Q: The target is cytochrome c from Hyphomicrobiales, possibly a single domain of it: MGATKAKAEDGALRRAVFSALLLGLSATAVAAADNLRTVIELPPEVRTQFLEHMRTHMTSLDNVIQLIADGKLKEAGVLARSEMAIGQGSGLGRHMPREFREMGFEFHRAADDFARVTDEMVEPFDAQGWQKVVASLGKITMRCNGCHVAFRIK

The starting minibinder is: MSDSDDDIDEIMAEAMEELDNNPKLGSLQILAKFLDVLKKVSKLSDDDDDDDESKIDKFARKQIRKISPYFRAEFDQLVD

Folding the sequences together gives this model.
């Protein structure tokens, strides 16, 4: 008997059930990825502050993405500059290894470059404008993923 | 050769199908595909066609809005 319903929604249930089995295998793959990451051990209060700062950056990035989608490109650039650019780091760099600090600076530089792209554009309505926006956004998300695949905070 | 409008529509439709059929793509792969699509349609939708620009704008806004859920899923996997 399934843990859920036995209704005619078998296709969605089958995908969910087999996705749960595949998630078991994916959990194994996630554990392998964790073993490849450099562990950064932090004092508990520093860890809490750092993770809160990371959650703030995720919120800022999500707001930037929504502003871009709403066609408010100038506002997206202002937000990226004020919340994510150079000078908006956690202030916890003394607790971090050099490679982590360098990658963090490149994230903030990428956010600053995005803000510059938006300053230079007049109405992001053509394909070239969108290409510039997406490319600069991609530099930001690439830096997010770079740190996240290289490091783990413990 | 096909009209540039037909090529643009086809390129965007194929990209949407590819993204929808590959739910395991990471956010970087999604953005790279999106950028590749924009490069192709930018070459086809030169200065002369406001309808192409409107289609590209609509496509881009739709795809940009969807990136956040994919990025959040990746972030949750890597942080935990």
């Amino acid at each position: 008997m399934g843990a859920t319903k036995a209704k005619a929604e078998d296709g969605a249930l089958r995908r969910a059930v087999f996705s749960a089995l595949l998630l078991g295998l994916s959990a194994t793959a996630v554990a392998a990825a964790d073993n490849l990451r450099t562990v950064i051990e932090l004092p508990p209060e520093v860890r809490t502050q750092f993770l809160e700062h990371m959650r703030t950056h995720m919120t800022s990035l999500d707001n930037v993405i929504q502003l871009i989608a709403d066609g408010k490109l100038k506002e997206a650039g202002v937000l990226a500059r004020s919340e994510m650019a150079i000078g908006q780091g956690s202030g916890l760099g003394r607790h971090m290894p050099r490679e982590f600090r360098e990658m963090g600076f490149e994230f903030h530089r990428a956010a600053d470059d995005f803000a510059r792209v938006t300053d230079e554009m007049v109405e992001p309505f053509d394909a070239q404008g969108w290409q510039k926006v997406v490319a600069s956004l991609g530099k930001i998300t690439m830096r997010c993923n770079g740190c996240h695949v290289a490091f783990r905070i413990k | 050769m096909s009209d540039s409008d037909d090529d643009i529509d086809e390129i965007m439709a194929e990209a949407m199908e590819e993204l929808d059929n590959n739910p395991k793509l990471g956010s970087l792969q999604i953005l790279a595909k999106f950028l590749d699509v924009l490069k192709k349609v930018s070459k086809l939708s030169d200065d002369d066609d406001d309808d192409d620009e409107s289609k590209i704008d609509k496509f881009a806004r739709k795809q940009i809005r969807k990136i956040s859920p994919y990025f959040r899923a990746e972030f949750d996997q890597l942080v935990d």

A: Every structure and binding outcome here is a computed prediction, with no experiment behind it.

Q: What does E53→Y, in the binder's third helix, do?

A: Predicted binding is about the same. E53 lies against target D126, like charge beside like charge. Tyrosine removes that pairing and touches target P124 as well as D126, but to no evident benefit, so the parent stays.

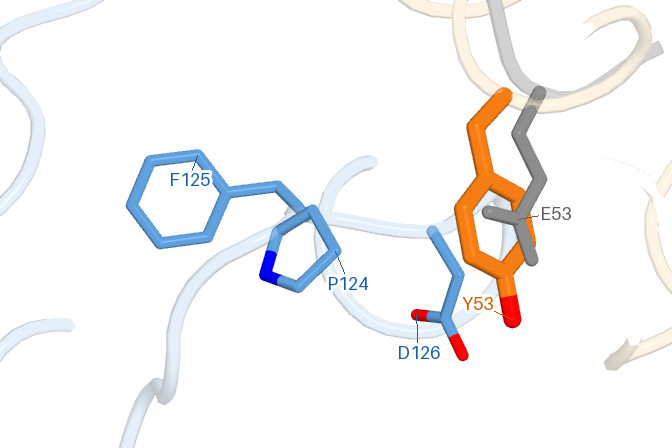
E53→Y near target P124, F125 and D126, with the old side chain gray, the new one orange and target residues blue. Each close-up shows one of several predicted models, with close polar atoms joined by dashes; some don't hold up in repeat predictions, and the text doesn't count them.

Q: And F71→E, further along that helix?

A: The mutant is predicted to bind far more weakly, and its placement becomes uncertain. The parent's F71 rests on target M58, L61, T141 and C144. Putting a charge into this largely nonpolar patch probably costs both the ring's packing and the water around the carboxylate.

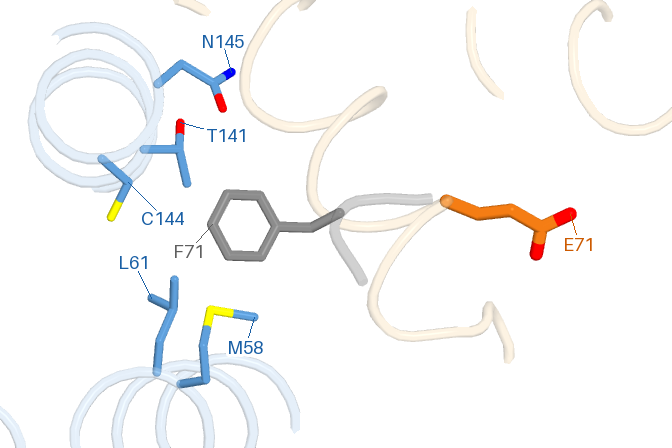
F71→E overlaid on the parent's pose, with target M58, L61, T141, C144 and N145.

Q: What about L35→D/F75→H?

A: The pair leaves predicted binding essentially unchanged and is not kept. In the second helix, D35 trades leucine's packing against target Q131, V134 and A135 for a hydrogen bond to Q131. H75 stays on target M58 but touches M54 instead of H148, and binder L28 loses target T141. Gains and losses may cancel.

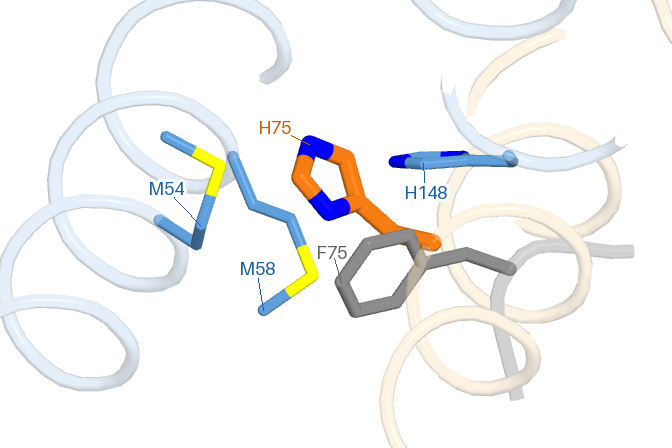
F75→H with target M54, M58 and H148.

Q: How does E53→R/I64→Q fare?

A: It is predicted to bind more weakly, with no reliable docking arrangement. Arginine reverses the charge beside target D126, while glutamine puts a polar amide where isoleucine meets target I65, I68 and A69. That nonpolar setting may disfavor glutamine, but the two effects cannot be separated.

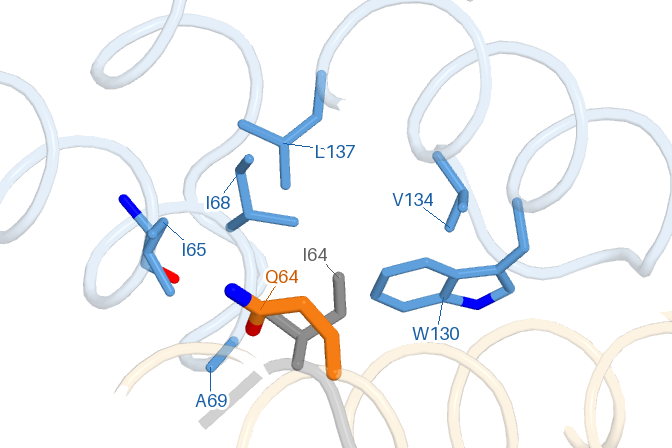
I64→Q overlaid on the parent's pose, with target I65, I68, A69, W130, V134 and L137.

Q: What happens with L28→N in the second helix?

A: This mutant is predicted to bind more tightly and becomes the parent. Leucine simply leans on target T141, M142 and N145. Asparagine still touches M142 and hydrogen-bonds to its backbone and to T141. A similarly sized side chain that can pair with these polar groups seems a better match.

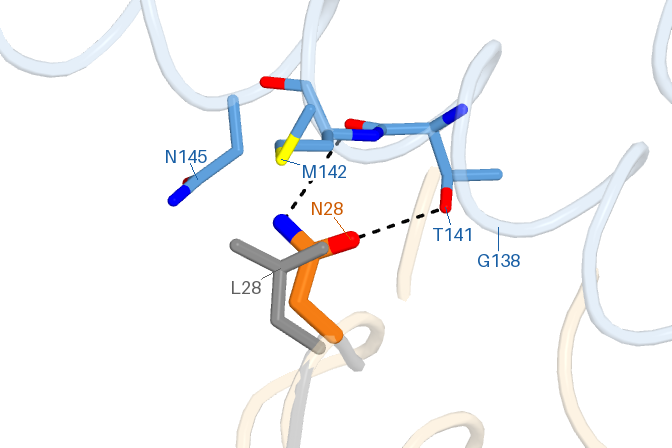
L28→N with target G138, T141, M142 and N145.

Q: And E74→M, in the third helix?

A: The prediction is weaker binding. E74 only grazes target N145 and H148, whereas methionine settles against both and against C144, with a backbone hydrogen bond to H148. The contacts do not explain the decline; added contact is no guarantee of improvement.

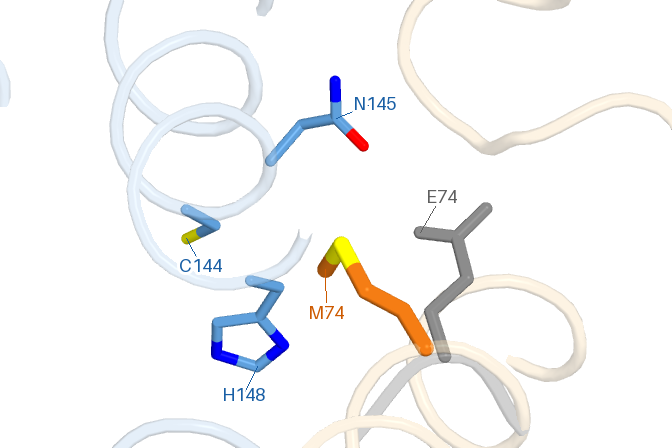
E74→M with target C144, N145 and H148.

Q: What comes of L38→W/E74→R?

A: It is predicted to bind much more weakly, and no dependable complex emerges. The parent's L38 nestles against target W130, Q131 and V134, where tryptophan may be too bulky. Arginine also reverses a charge at the fringe near target N145 and H148, so either edit could contribute.

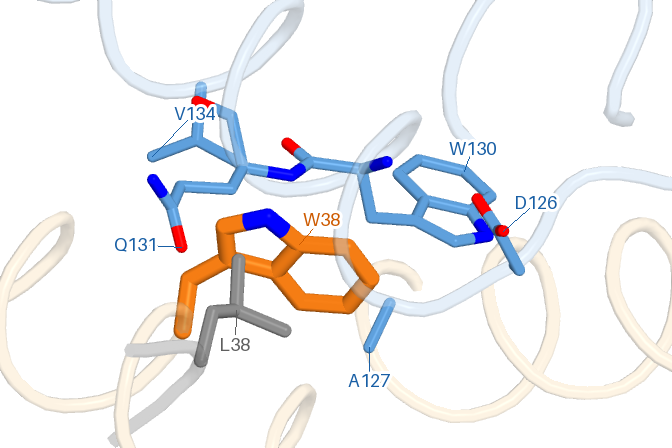
L38→W overlaid on the parent's pose, with target D126, A127, W130, Q131 and V134.

Q: What about K33→F, in the second helix?

A: Predicted binding holds about level. Neither side chain makes lasting contact with the target, so the ring has little to offer here. Elsewhere, binder F71 picks up target M58 and binder L35 loses target A135. The parent stands.

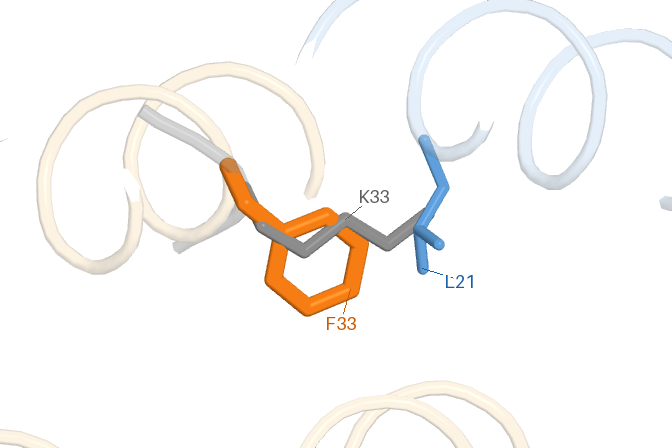
K33→F near target L21, with the parent overlaid on the mutant's pose.

Q: And K39→Q in the same helix?

A: It is predicted to bind about as tightly as the parent, and is set aside. Both residues lie against target Q131, suggesting that this contact needs no positive charge. Binder F71 again picks up target M58.

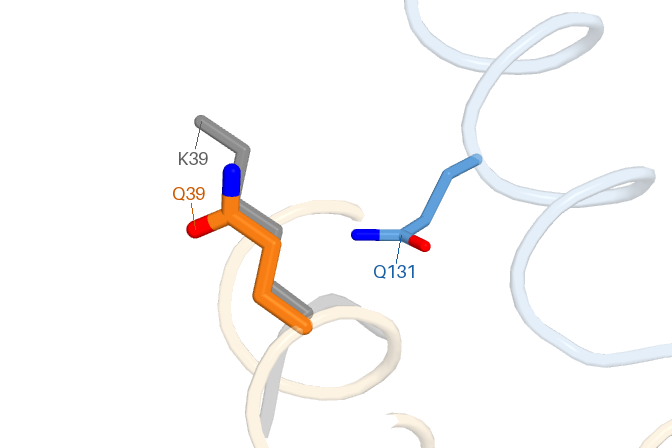
K39→Q with target Q131.

Q: What does R61→H do in the third helix?

A: The mutant is predicted to bind more weakly. Arginine stretches across target A69, D70 and W130 and hydrogen-bonds to the A69 backbone. Histidine keeps W130 and bonds to the backbone of target I68 and A69, but no longer reaches D70. Arginine's length and positive charge probably matter beside that acidic residue.

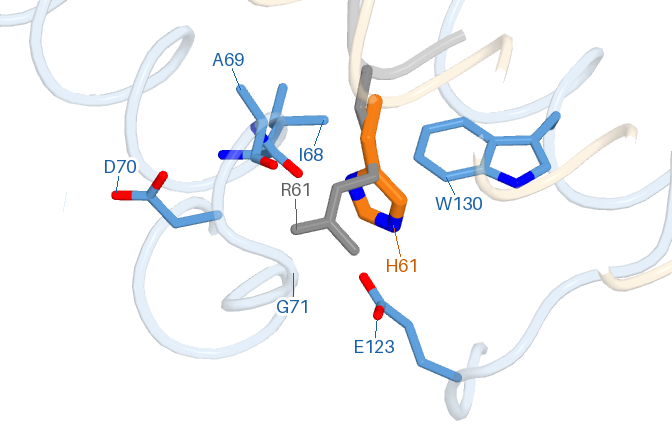
R61→H with target I68, A69, D70, G71, E123 and W130.

Q: How about I64→F?

A: There is no real change in predicted binding, so isoleucine stays. The ring keeps target I68 and A69, leaves I65, and extends to W130, V134 and L137. Meanwhile binder R61 loses its hydrogen bond to the target A69 backbone, which may offset the wider packing.

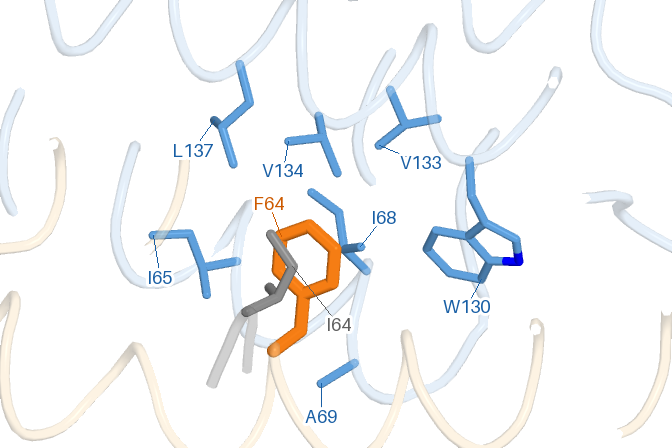
I64→F with target I65, I68, A69, W130, V133, V134 and L137.

Q: And F34→L/S68→L, one in each of those helices?

A: Together they are predicted to bind more tightly, and both join N28 in the new parent. L34 keeps the contact with target V134 using a smaller side chain. L68 gives up serine's hydrogen bond to target D62 and instead lies across D62, I65 and Q66. Covering I65 with a nonpolar group may help, though neither edit can take the credit alone.

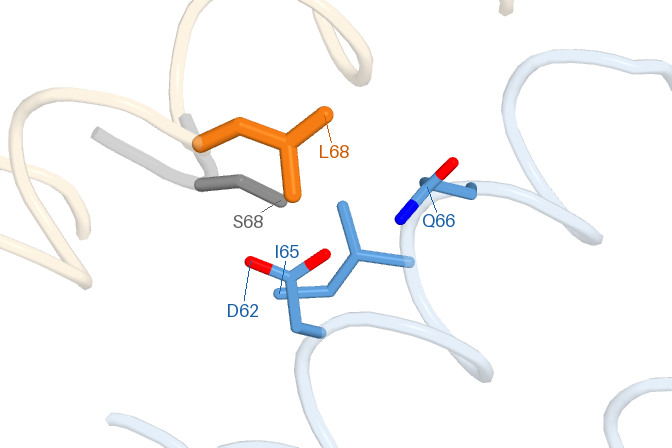
S68→L with target D62, I65 and Q66.

Q: What about L31→F/L38→G, both in the second helix?

A: This pair is predicted to bind far more weakly, leaving the binder's position unresolved. In the parent, L31 sits on target V134, L137 and T141, and L38 on target W130, Q131 and V134. Phenylalanine could crowd the first site, while glycine empties the second and tends to loosen helices. Both mutants that replace L38 fare badly, although each carries another edit.

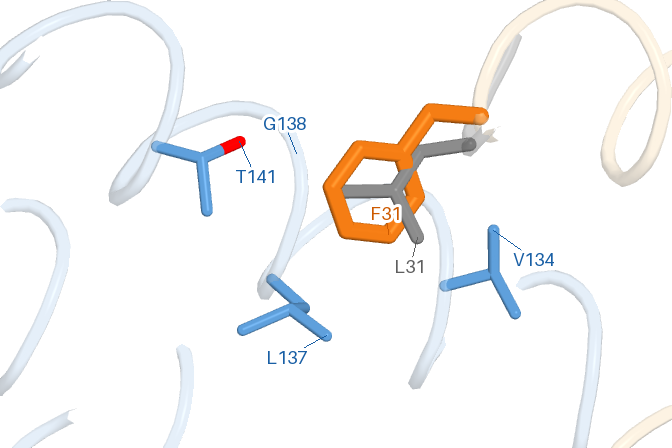
L31→F overlaid on the parent's pose, with target V134, L137, G138 and T141.

Q: How does I64→M/F75→I turn out?

A: It is predicted to bind more weakly. M64 retains target I68 and A69 and adds L137, I75 still touches target M58, and binder I67 slips off target I65. That lost contact or the missing ring at 75 might matter, but such modest shifts give no clear explanation.

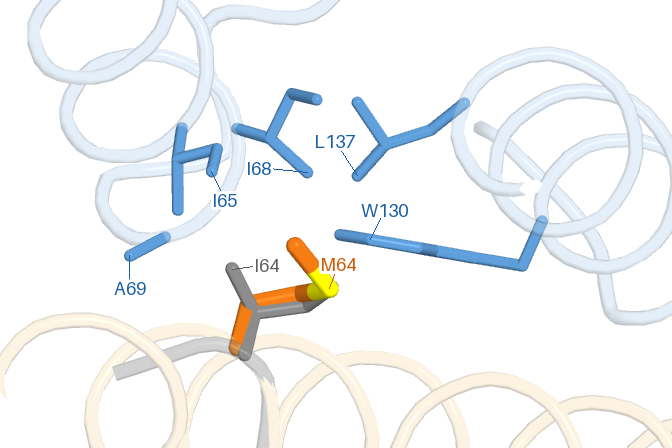
I64→M with target I65, I68, A69, W130 and L137, the parent overlaid on the mutant's pose.

Q: And L34→T?

A: Tighter binding is predicted, and this mutant takes over as parent. Threonine touches target V134 just as leucine does, so the contacts leave the gain unexplained. The position evidently needs no large hydrophobic group, and a smaller one may let the helix seat more comfortably.

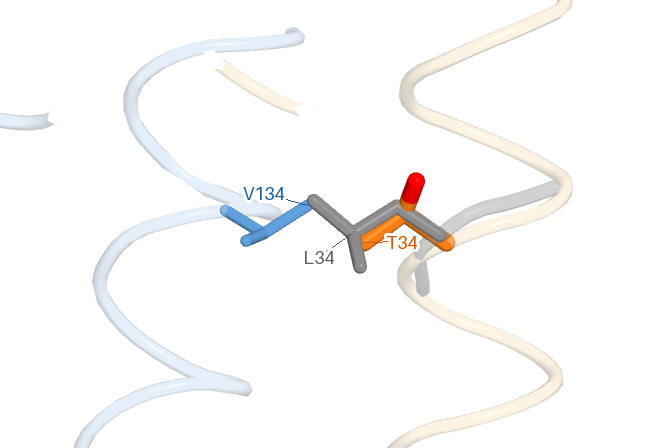
L34→T with target V134.

Q: What does S42→D/E74→A do?

A: Predicted binding stays much the same, and the parent is retained. In the second helix, D42 preserves serine's hydrogen bond to target Q131 and adds contact with A127. A74 only brushes the target. Elsewhere, binder S27 gains a hydrogen bond to target N145, but binder D57 loses its bond to target W130 and binder E53 moves close to the like charge of target D126. These shifts and some lost packing may balance out.

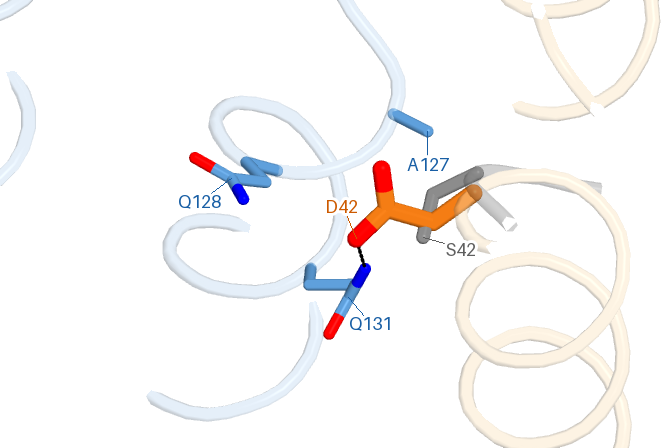
S42→D with target A127, Q128 and Q131.

Q: And E53→D/I64→A?

A: This mutant is predicted to bind about as well as the parent and is not carried forward. D53 touches target D126, which E53 only skims in this parent. A64 keeps target I68 and A69 but loses I65, while binder L31 leaves target V134 and binder L38 loses its backbone hydrogen bond to target Q131. Position 64 apparently needs little bulk.

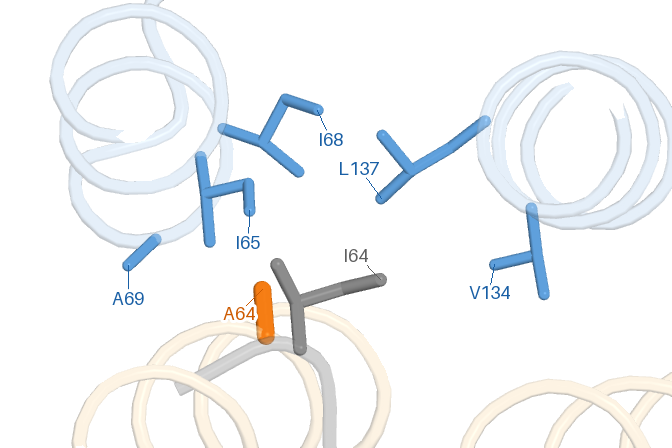
I64→A with target I65, I68, A69, V134 and L137.

Q: What about D57→W/L78→M, both in the third helix?

A: Predicted binding is far weaker. D57 hydrogen-bonds to target W130; tryptophan loses that bond while lying against target G71, F125 and W130. M78 touches target H148 just as leucine does, and binder I64 loses target I65. The added bulk at 57 is a plausible cause, more so than the lost bond alone, since the S42→D/E74→A mutant tolerates that loss. The edit at 78 cannot be ruled out.

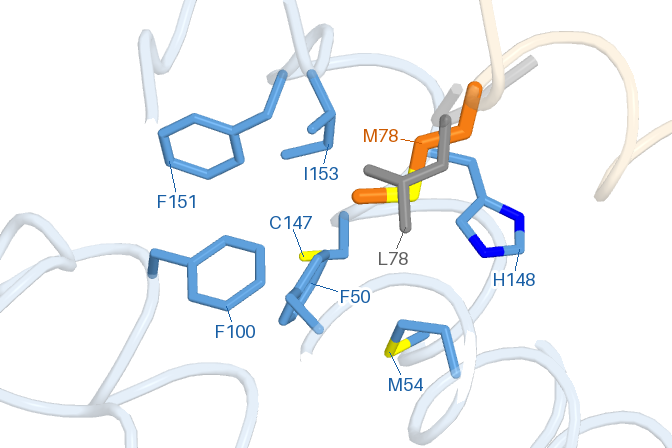
L78→M with target F50, M54, F100, C147, H148, F151 and I153.

Q: Which design is best overall?

A: The one carrying L28→N/F34→T/S68→L. It is predicted to bind far more tightly than the start, with a confidently modelled interface. Its sequence is: MSDSDDDIDEIMAEAMEELDNNPKLGSNQILAKTLDVLKKVSKLSDDDDDDDESKIDKFARKQIRKILPYFRAEFDQLVD

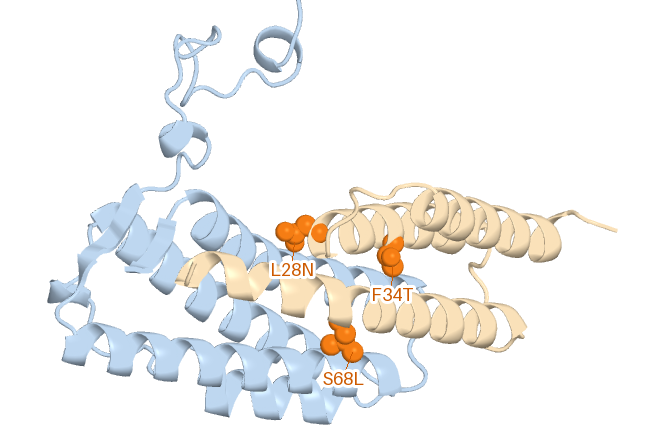
The final complex, with the target pale blue, the binder pale orange and side chains that differ from the start as orange spheres.

Q: What does this target want from a binder?

A: The predictions favor a nonpolar core spread over the binder's second and third helices, with polar partners around it. On the second helix, they favor keeping L31 and L38 around target V134, a small threonine at 34, and asparagine at 28 to hydrogen-bond with target T141 and the M142 backbone.

On the third helix, they favor F71 against target M58 and L61, F75 beside it on M58, and probably leucine at 68 over target I65. Position 64 accepts nonpolar residues as different as alanine and phenylalanine. Around this core, the preferred design has D57 bonded to target W130, a long arginine at 61 beside target D70, and salt bridges from R65 to target D70 and from R72 to target D62, though those bridging arginines are never varied.

The predictions argue against a negative charge at 71, histidine at 61 and methionine at 74. Less certainly, because the edits come in pairs, they discourage bulky rings at 31, 38 and 57 and glycine at 38. Positions 33, 39 and 53 seem to offer little gain. Matching each side chain's size and polarity to its patch appears to count for more than adding contact.